Biochemist: The target is Csx16, a CRISPR-associated protein from Thiomicrospira, possibly just one domain of it. The site spans helices, strands and loops, and the binder is an antibody Fv.

Target sequence: MSTYVVTRHKGALDWLTQEGFLFDAHIAHLDISSLVAGDVVVGNLPIPMVAELTNKQVRYWHLAFDVPFELRGQELTAAQLRTLGISLKSYCVTEVLNQ

Starting Fv: VH: EVKLVESGGDLVKPGGSLKLSCAASGFTDDFYRESWVRQTPDKRLEWVATINSINDSTYYPDSVKGRFTISRDNAKNTLYLQIDSLKSEDTAIYFCARSTPNSGLEYWGQGTSVTVSS VL: DIVMTQSPATLSVTPGDRVSLSCRASQTIDDELHWYQQKSHESPRLLIKFASERLSGIPSRFSGSGSGSDFTLSINSVEPEDVGVYYCQNSYGFPRTFGGGTKLEIK

How do they meet?

Structural biologist: Every structure and binding outcome here is computed, and however plausible, none is measured. Numbering is sequential along each chain; binder residues carry VH or VL, and unlabelled ones are the target's. VH covers Trp15, Phe21, Leu22, Trp61 and Leu88 and forms a salt bridge with Glu19, while VL reaches Gly20 and Arg82.

Biochemist: What does VL S91Y+F94H, in CDR-L3, do?

Structural biologist: It is predicted to be tolerated, without gain, so the starting design remains the incumbent. VL Tyr91 only grazes Gln18, as the serine does. VL His94 gives up most of the phenylalanine's contact with Gly20, at no evident net cost.

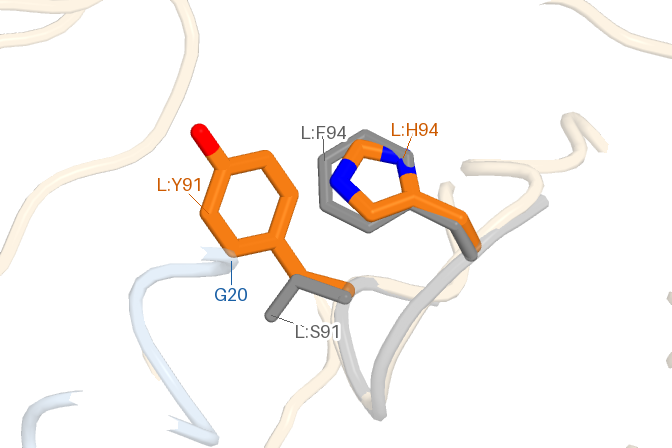
VL S91Y+F94H near Gly20, with old side chains gray, new ones orange and target residues blue. Here and below, any dashes link polar atoms that lie close in one sampled model; only those that persist from model to model count as bonds in the text.

Biochemist: And VH F31L+Y59Q?

Structural biologist: This mutant is a better predicted binder and becomes the incumbent. In CDR-H1, VH Leu31 keeps Leu88 and trades Trp15 for Phe21 and Trp61. In CDR-H2, VH Gln59 still rests against Leu22 but loses the tyrosine's hydrogen bond there and its Gly20 contact. VH Arg33 and VH Asn52 now reach Phe21, and the VH Ile54 backbone bonds to Trp61. Leucine may fit this hydrophobic patch better, but neither change is isolated.

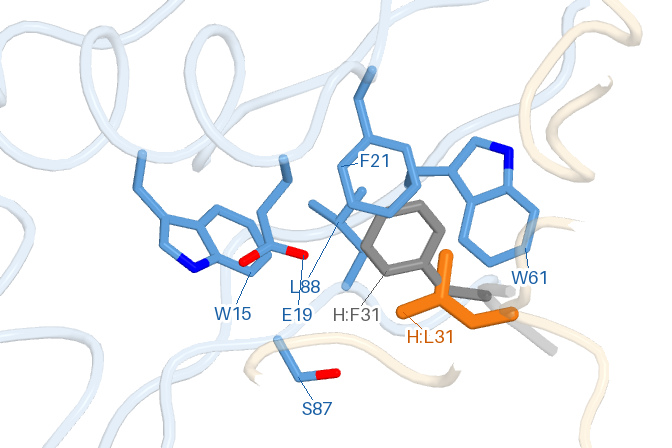
VH F31L among Trp15, Phe21, Trp61 and Leu88.

Biochemist: What about VH D30I + VL E53Q?

Structural biologist: Predicted affinity is about level, and neither change is kept. VH Ile30 lies against Trp61 just as the aspartate does, so extra hydrophobicity seems to add little. VL Gln53, in CDR-L2, loses a faint contact with Arg82, which gains a salt bridge to VL Glu32.

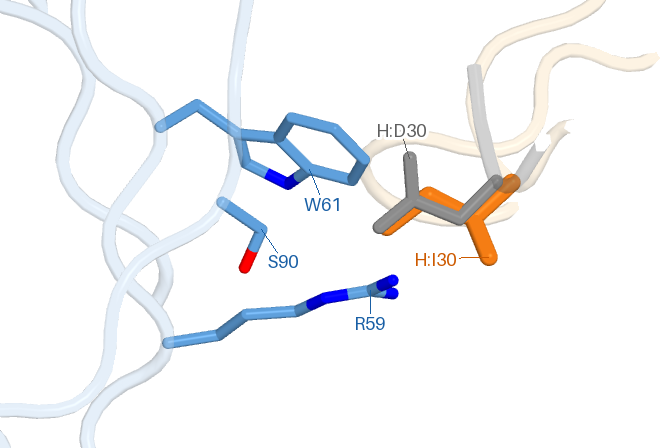
VH D30I beside Arg59, Trp61 and Ser90.

Biochemist: How does VH I54V, in CDR-H2, fare?

Structural biologist: It roughly matches the incumbent in silico and is not adopted. Though one carbon smaller, valine preserves the contacts with Phe21 and Trp61 and the backbone hydrogen bond to Trp61, adding another to Arg59.

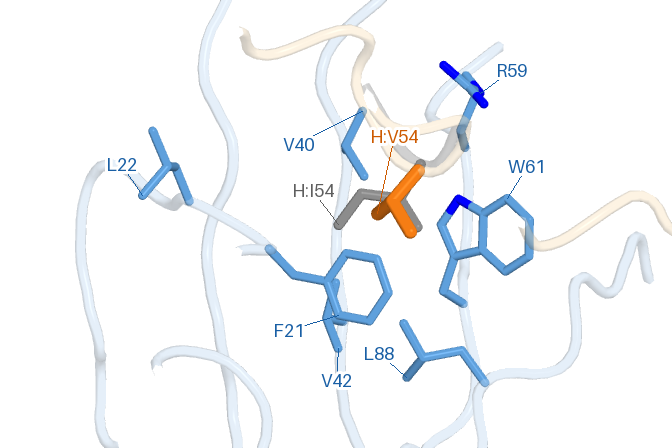
VH I54V with Phe21, Arg59 and Trp61.

Biochemist: And VH P101R + VL F50E?

Structural biologist: That is a poorer predicted binder, so it is dropped. VH Pro101, in CDR-H3, sits against Trp15 and VL Phe50 against Arg82, whereas neither charged replacement holds a steady contact. Neighbouring VH Asn102 also lets go of Trp15, Glu19 and Arg82, and VL Glu32 ends up near the like charge of Glu19.

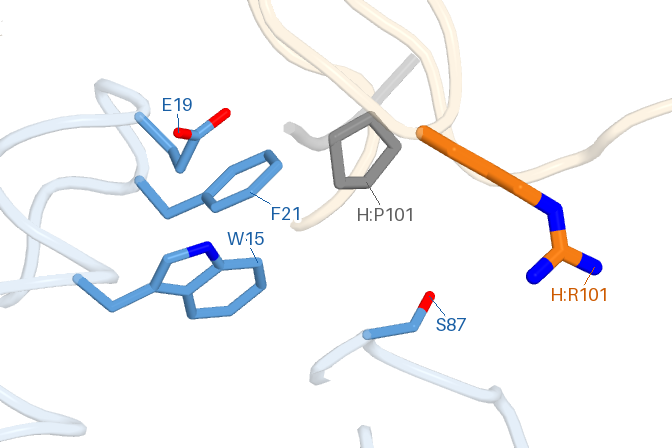
VH P101R near Trp15, Glu19 and Phe21.

Biochemist: What happens with VH N102Y?

Structural biologist: Predicted affinity is far lower. VH Asn102 ties several parts of the site together: it hydrogen-bonds to Trp15 and the Ile86 backbone, bonds through its own backbone to Glu19, and nestles against Trp15 and Arg82. Of those partners, tyrosine keeps only Ile86 here, and gaining Ser87 apparently does not compensate.

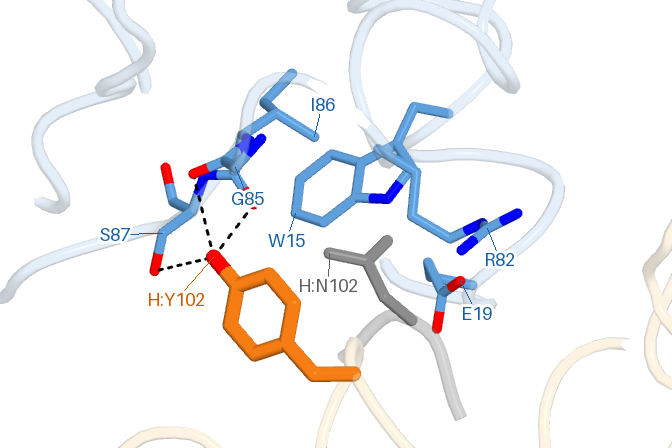
VH N102Y with Trp15, Glu19, Arg82, Ile86 and Ser87.

Biochemist: And VH N102G?

Structural biologist: It too underperforms badly in silico, so asparagine stays. Glycine retains only the backbone bond to Glu19, and in both mutants VH Arg33 leaves Phe21. Together they suggest that this spot suits a compact polar side chain.

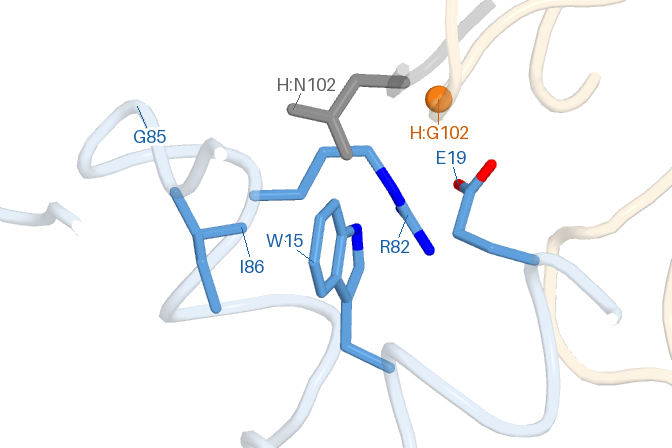
VH N102G with Trp15, Glu19, Arg82 and Ile86.

Biochemist: What does VL D30E+E32Y do in CDR-L1?

Structural biologist: It outperforms the incumbent in silico and replaces it. Where VL Glu32 merely brushes Gln18 and Arg82, tyrosine lies against Gln18 and hydrogen-bonds to it. VL Glu30 just reaches Ala79, while the aspartate has no steady partner. A ring with a hydroxyl plausibly suits this polar helix, although the gain belongs to the pair.

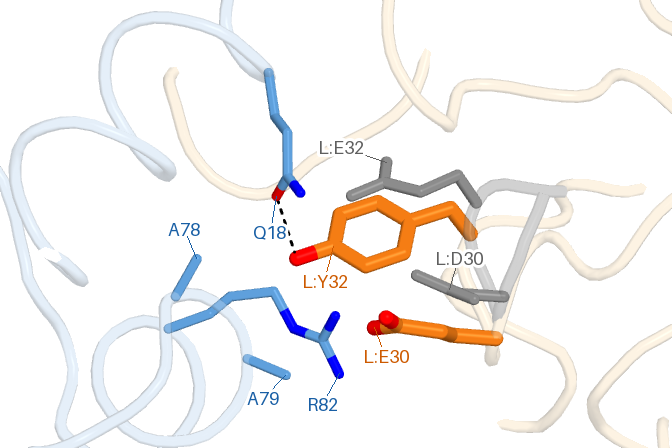
VL D30E+E32Y beside Gln18, Ala79 and Arg82.

Biochemist: How about VH S53W+N55Y?

Structural biologist: By the model, it is far less likely to bind, and no reliable pose emerges. In the incumbent, VH Ser53 skims Arg59 and Trp61, while VH Asn55 hydrogen-bonds to Thr3 and the Leu22 backbone. Two large rings may crowd CDR-H2, but that is conjecture.

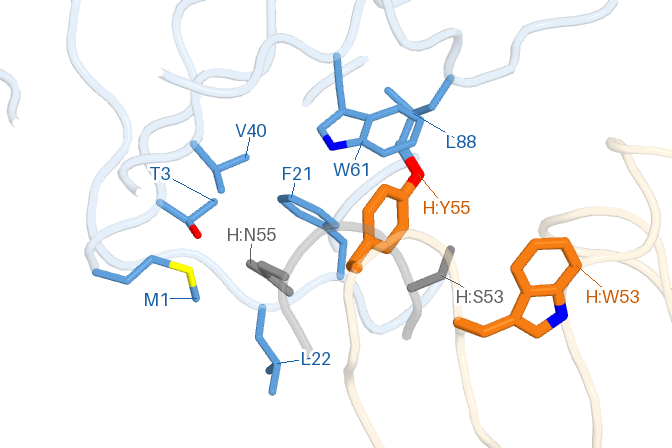
VH S53W+N55Y near Thr3, Leu22 and Trp61.

Biochemist: And VH L31N+N55T?

Structural biologist: The pair is predicted to be severely damaging, with the Fv's placement uncertain. It puts an amide where VH Leu31 meets the hydrophobic Phe21, Trp61 and Leu88, and threonine may not reproduce the hydrogen bonds of VH Asn55. Either could be responsible.

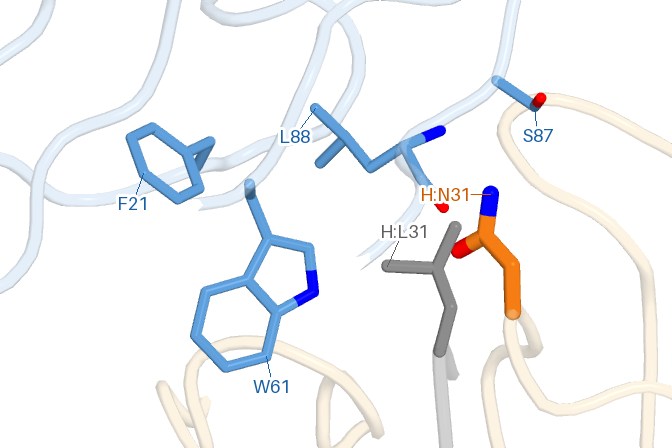
VH L31N among Phe21, Trp61 and Leu88.

Biochemist: What about VL D31Q alone?

Structural biologist: It is a much poorer predicted binder. VL Asp31, in CDR-L1, forms a salt bridge with Arg82 that neutral glutamine cannot make. The charge therefore seems important, though the mutant has no trustworthy structure to inspect.

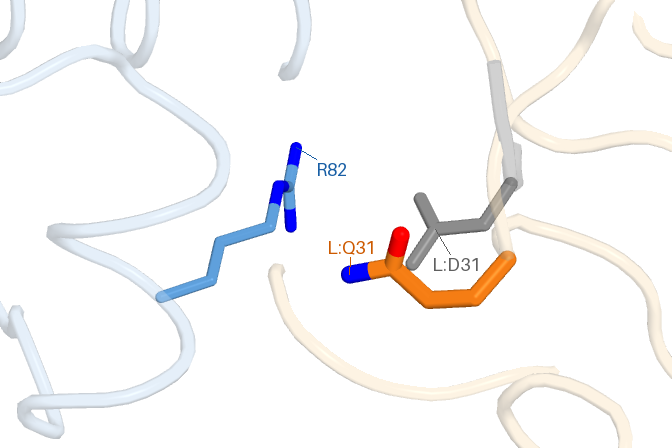
VL D31Q beside Arg82.

Biochemist: What does VH I54V do on the present incumbent?

Structural biologist: This time predicted affinity is far lower, so isoleucine stays. With VL D30E+E32Y in place, VH Ile54 touches Leu88 as well as Phe21 and Trp61. Valine misses Leu88, and its backbone bonds to Arg59 instead of Trp61. Those small differences may not fully explain the drop, but a change tolerated in one background need not be in another.

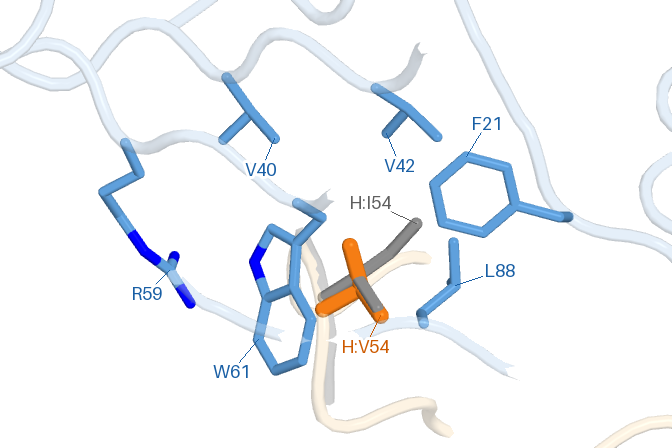
VH I54V with Phe21, Arg59, Trp61 and Leu88.

Biochemist: And VH Q59Y + VL Y32E, restoring two starting residues?

Structural biologist: That mutant underperforms heavily in silico. VH Tyr59 touches Gly20 and Leu22 without recovering its original hydrogen bond, and VL Glu32 loses the tyrosine's hold on Gln18. This fits a useful role for VL Tyr32, without separating the two changes.

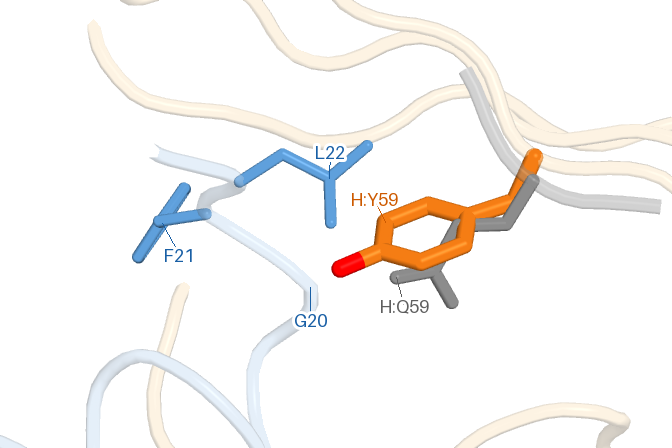
VH Q59Y beside Gly20, Phe21 and Leu22.

Biochemist: How does VH Q59K+T100S fare?

Structural biologist: It is much less likely to bind, by the model, and is set aside. In the incumbent, VH Gln59 leans on Leu22 and VH Thr100, in CDR-H3, hardly reaches Glu19. With no dependable pose for the mutant, these modest contacts leave the large loss unexplained.

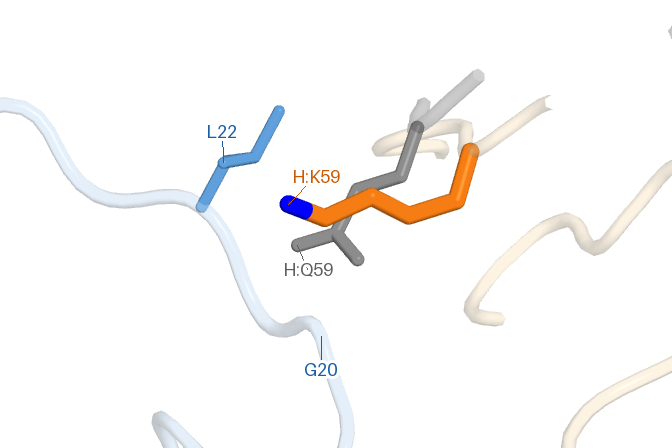
VH Q59K near Gly20 and Leu22.

Biochemist: And VL F50M, in CDR-L2?

Structural biologist: Predicted affinity is higher, making this the incumbent. Methionine lies against Arg82 as phenylalanine does, so the contact differences are elsewhere. VL Glu30 gains a hydrogen bond to Gln18, VL Tyr32 gains one to Glu19, and VH Asn55 reaches Val40, while some VH packing on Phe21 and Glu19 disappears. Perhaps the flexible side chain lets CDR-L1 settle closer.

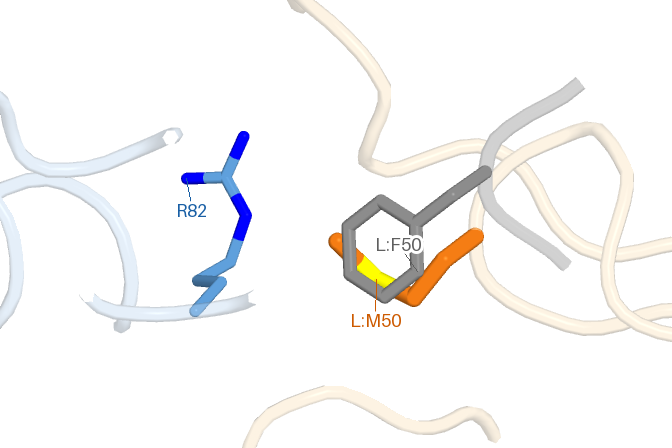
VL F50M beside Arg82.

Biochemist: What about VH N55Q+N102Y?

Structural biologist: It is predicted to be strongly damaging. VH Gln55 keeps Thr3 and Val40 and adds Met1, but loses the bond to the Leu22 backbone. VH Ile54 loses its bond to Trp61, and VH Pro101 leaves Trp15. Here VH Tyr102 retains the asparagine's contacts, so lost contacts at that position cannot explain this result; both larger residues may disturb their neighbours.

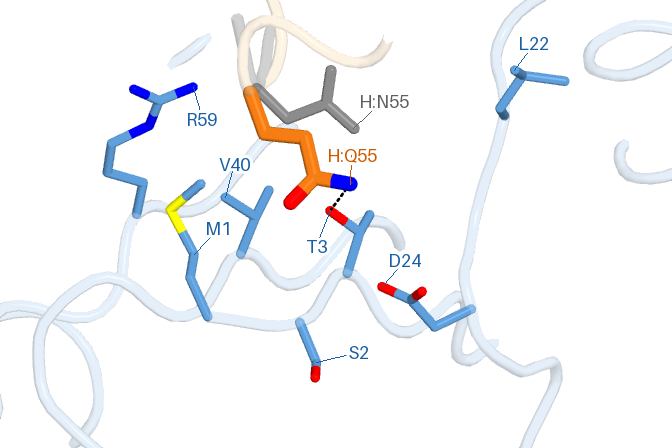
VH N55Q among Met1, Thr3, Leu22 and Val40.

Biochemist: And VH I54A+N55R?

Structural biologist: This is a far poorer predicted binder, which cannot be placed with confidence. Alanine removes most of the side chain that meets Phe21, Trp61 and Leu88, while arginine puts length and charge where VH Asn55 bonds to Thr3 and Leu22. Both could plausibly contribute.

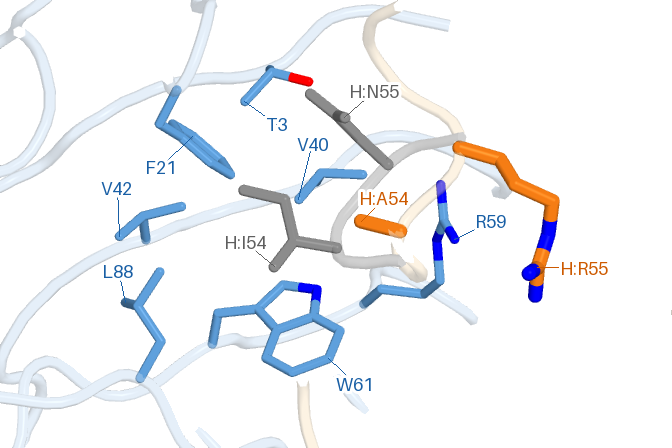
VH I54A+N55R with Thr3, Phe21, Trp61 and Leu88.

Biochemist: What does VH D30E+S57G do?

Structural biologist: It is predicted to be tolerated, with no advantage, so the incumbent stands. VH Glu30 retains only a glancing contact with Trp61, and VH Gly57 loses the serine's contact with Leu22. Neither contact appears essential.

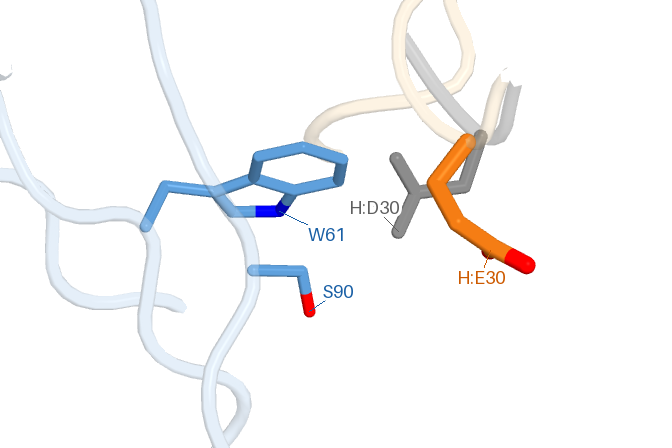
VH D30E near Trp61 and Ser90.

Biochemist: Which design is best overall?

Structural biologist: The one carrying VH F31L+Y59Q and VL D30E+E32Y+F50M. It is a far better predicted binder than the start, with a confidently modelled interface.

Its sequence: VH: EVKLVESGGDLVKPGGSLKLSCAASGFTDDLYRESWVRQTPDKRLEWVATINSINDSTQYPDSVKGRFTISRDNAKNTLYLQIDSLKSEDTAIYFCARSTPNSGLEYWGQGTSVTVSS VL: DIVMTQSPATLSVTPGDRVSLSCRASQTIEDYLHWYQQKSHESPRLLIKMASERLSGIPSRFSGSGSGSDFTLSINSVEPEDVGVYYCQNSYGFPRTFGGGTKLEIK

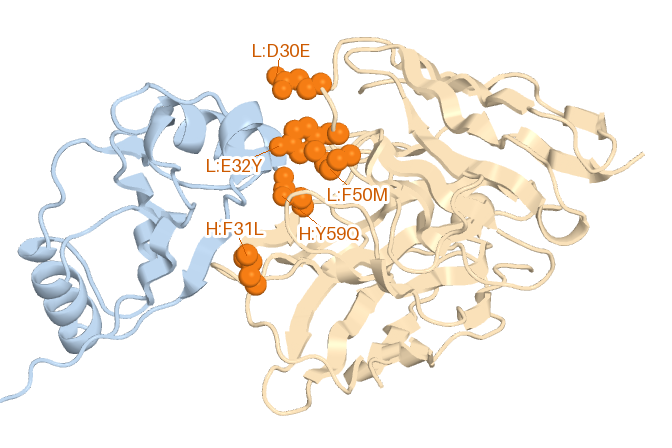
The whole final complex, with the target pale blue, the binder pale orange and side chains that differ from the start as orange spheres.

Biochemist: So what does this target want from a binder?

Structural biologist: The predictions favor aliphatic side chains, VH Leu31 and VH Ile54, on the patch formed by Phe21, Trp61 and Leu88. They favor compact amides nearby: VH Asn55 for Thr3 and the Leu22 backbone, and VH Asn102 for Trp15 and the Ile86 backbone. Around Gln18, Glu19 and Arg82, they favor acidic VL Asp31, flexible VL Met50 and the hydrogen-bonding ring of VL Tyr32 alongside VL Glu30. VH Arg33 pairs with Glu19, though no mutant tests it.

VH positions 30 and 57 and VL positions 53, 91 and 94 look more forgiving. The predictions argue against shrinking VH Ile54, replacing VH Asn102 with tyrosine or glycine, and neutralizing VL Asp31. On the evidence of paired changes only, they also discourage replacing VH Asn55 or VH Gln59, or putting charges in place of VH Pro101 and VL Met50.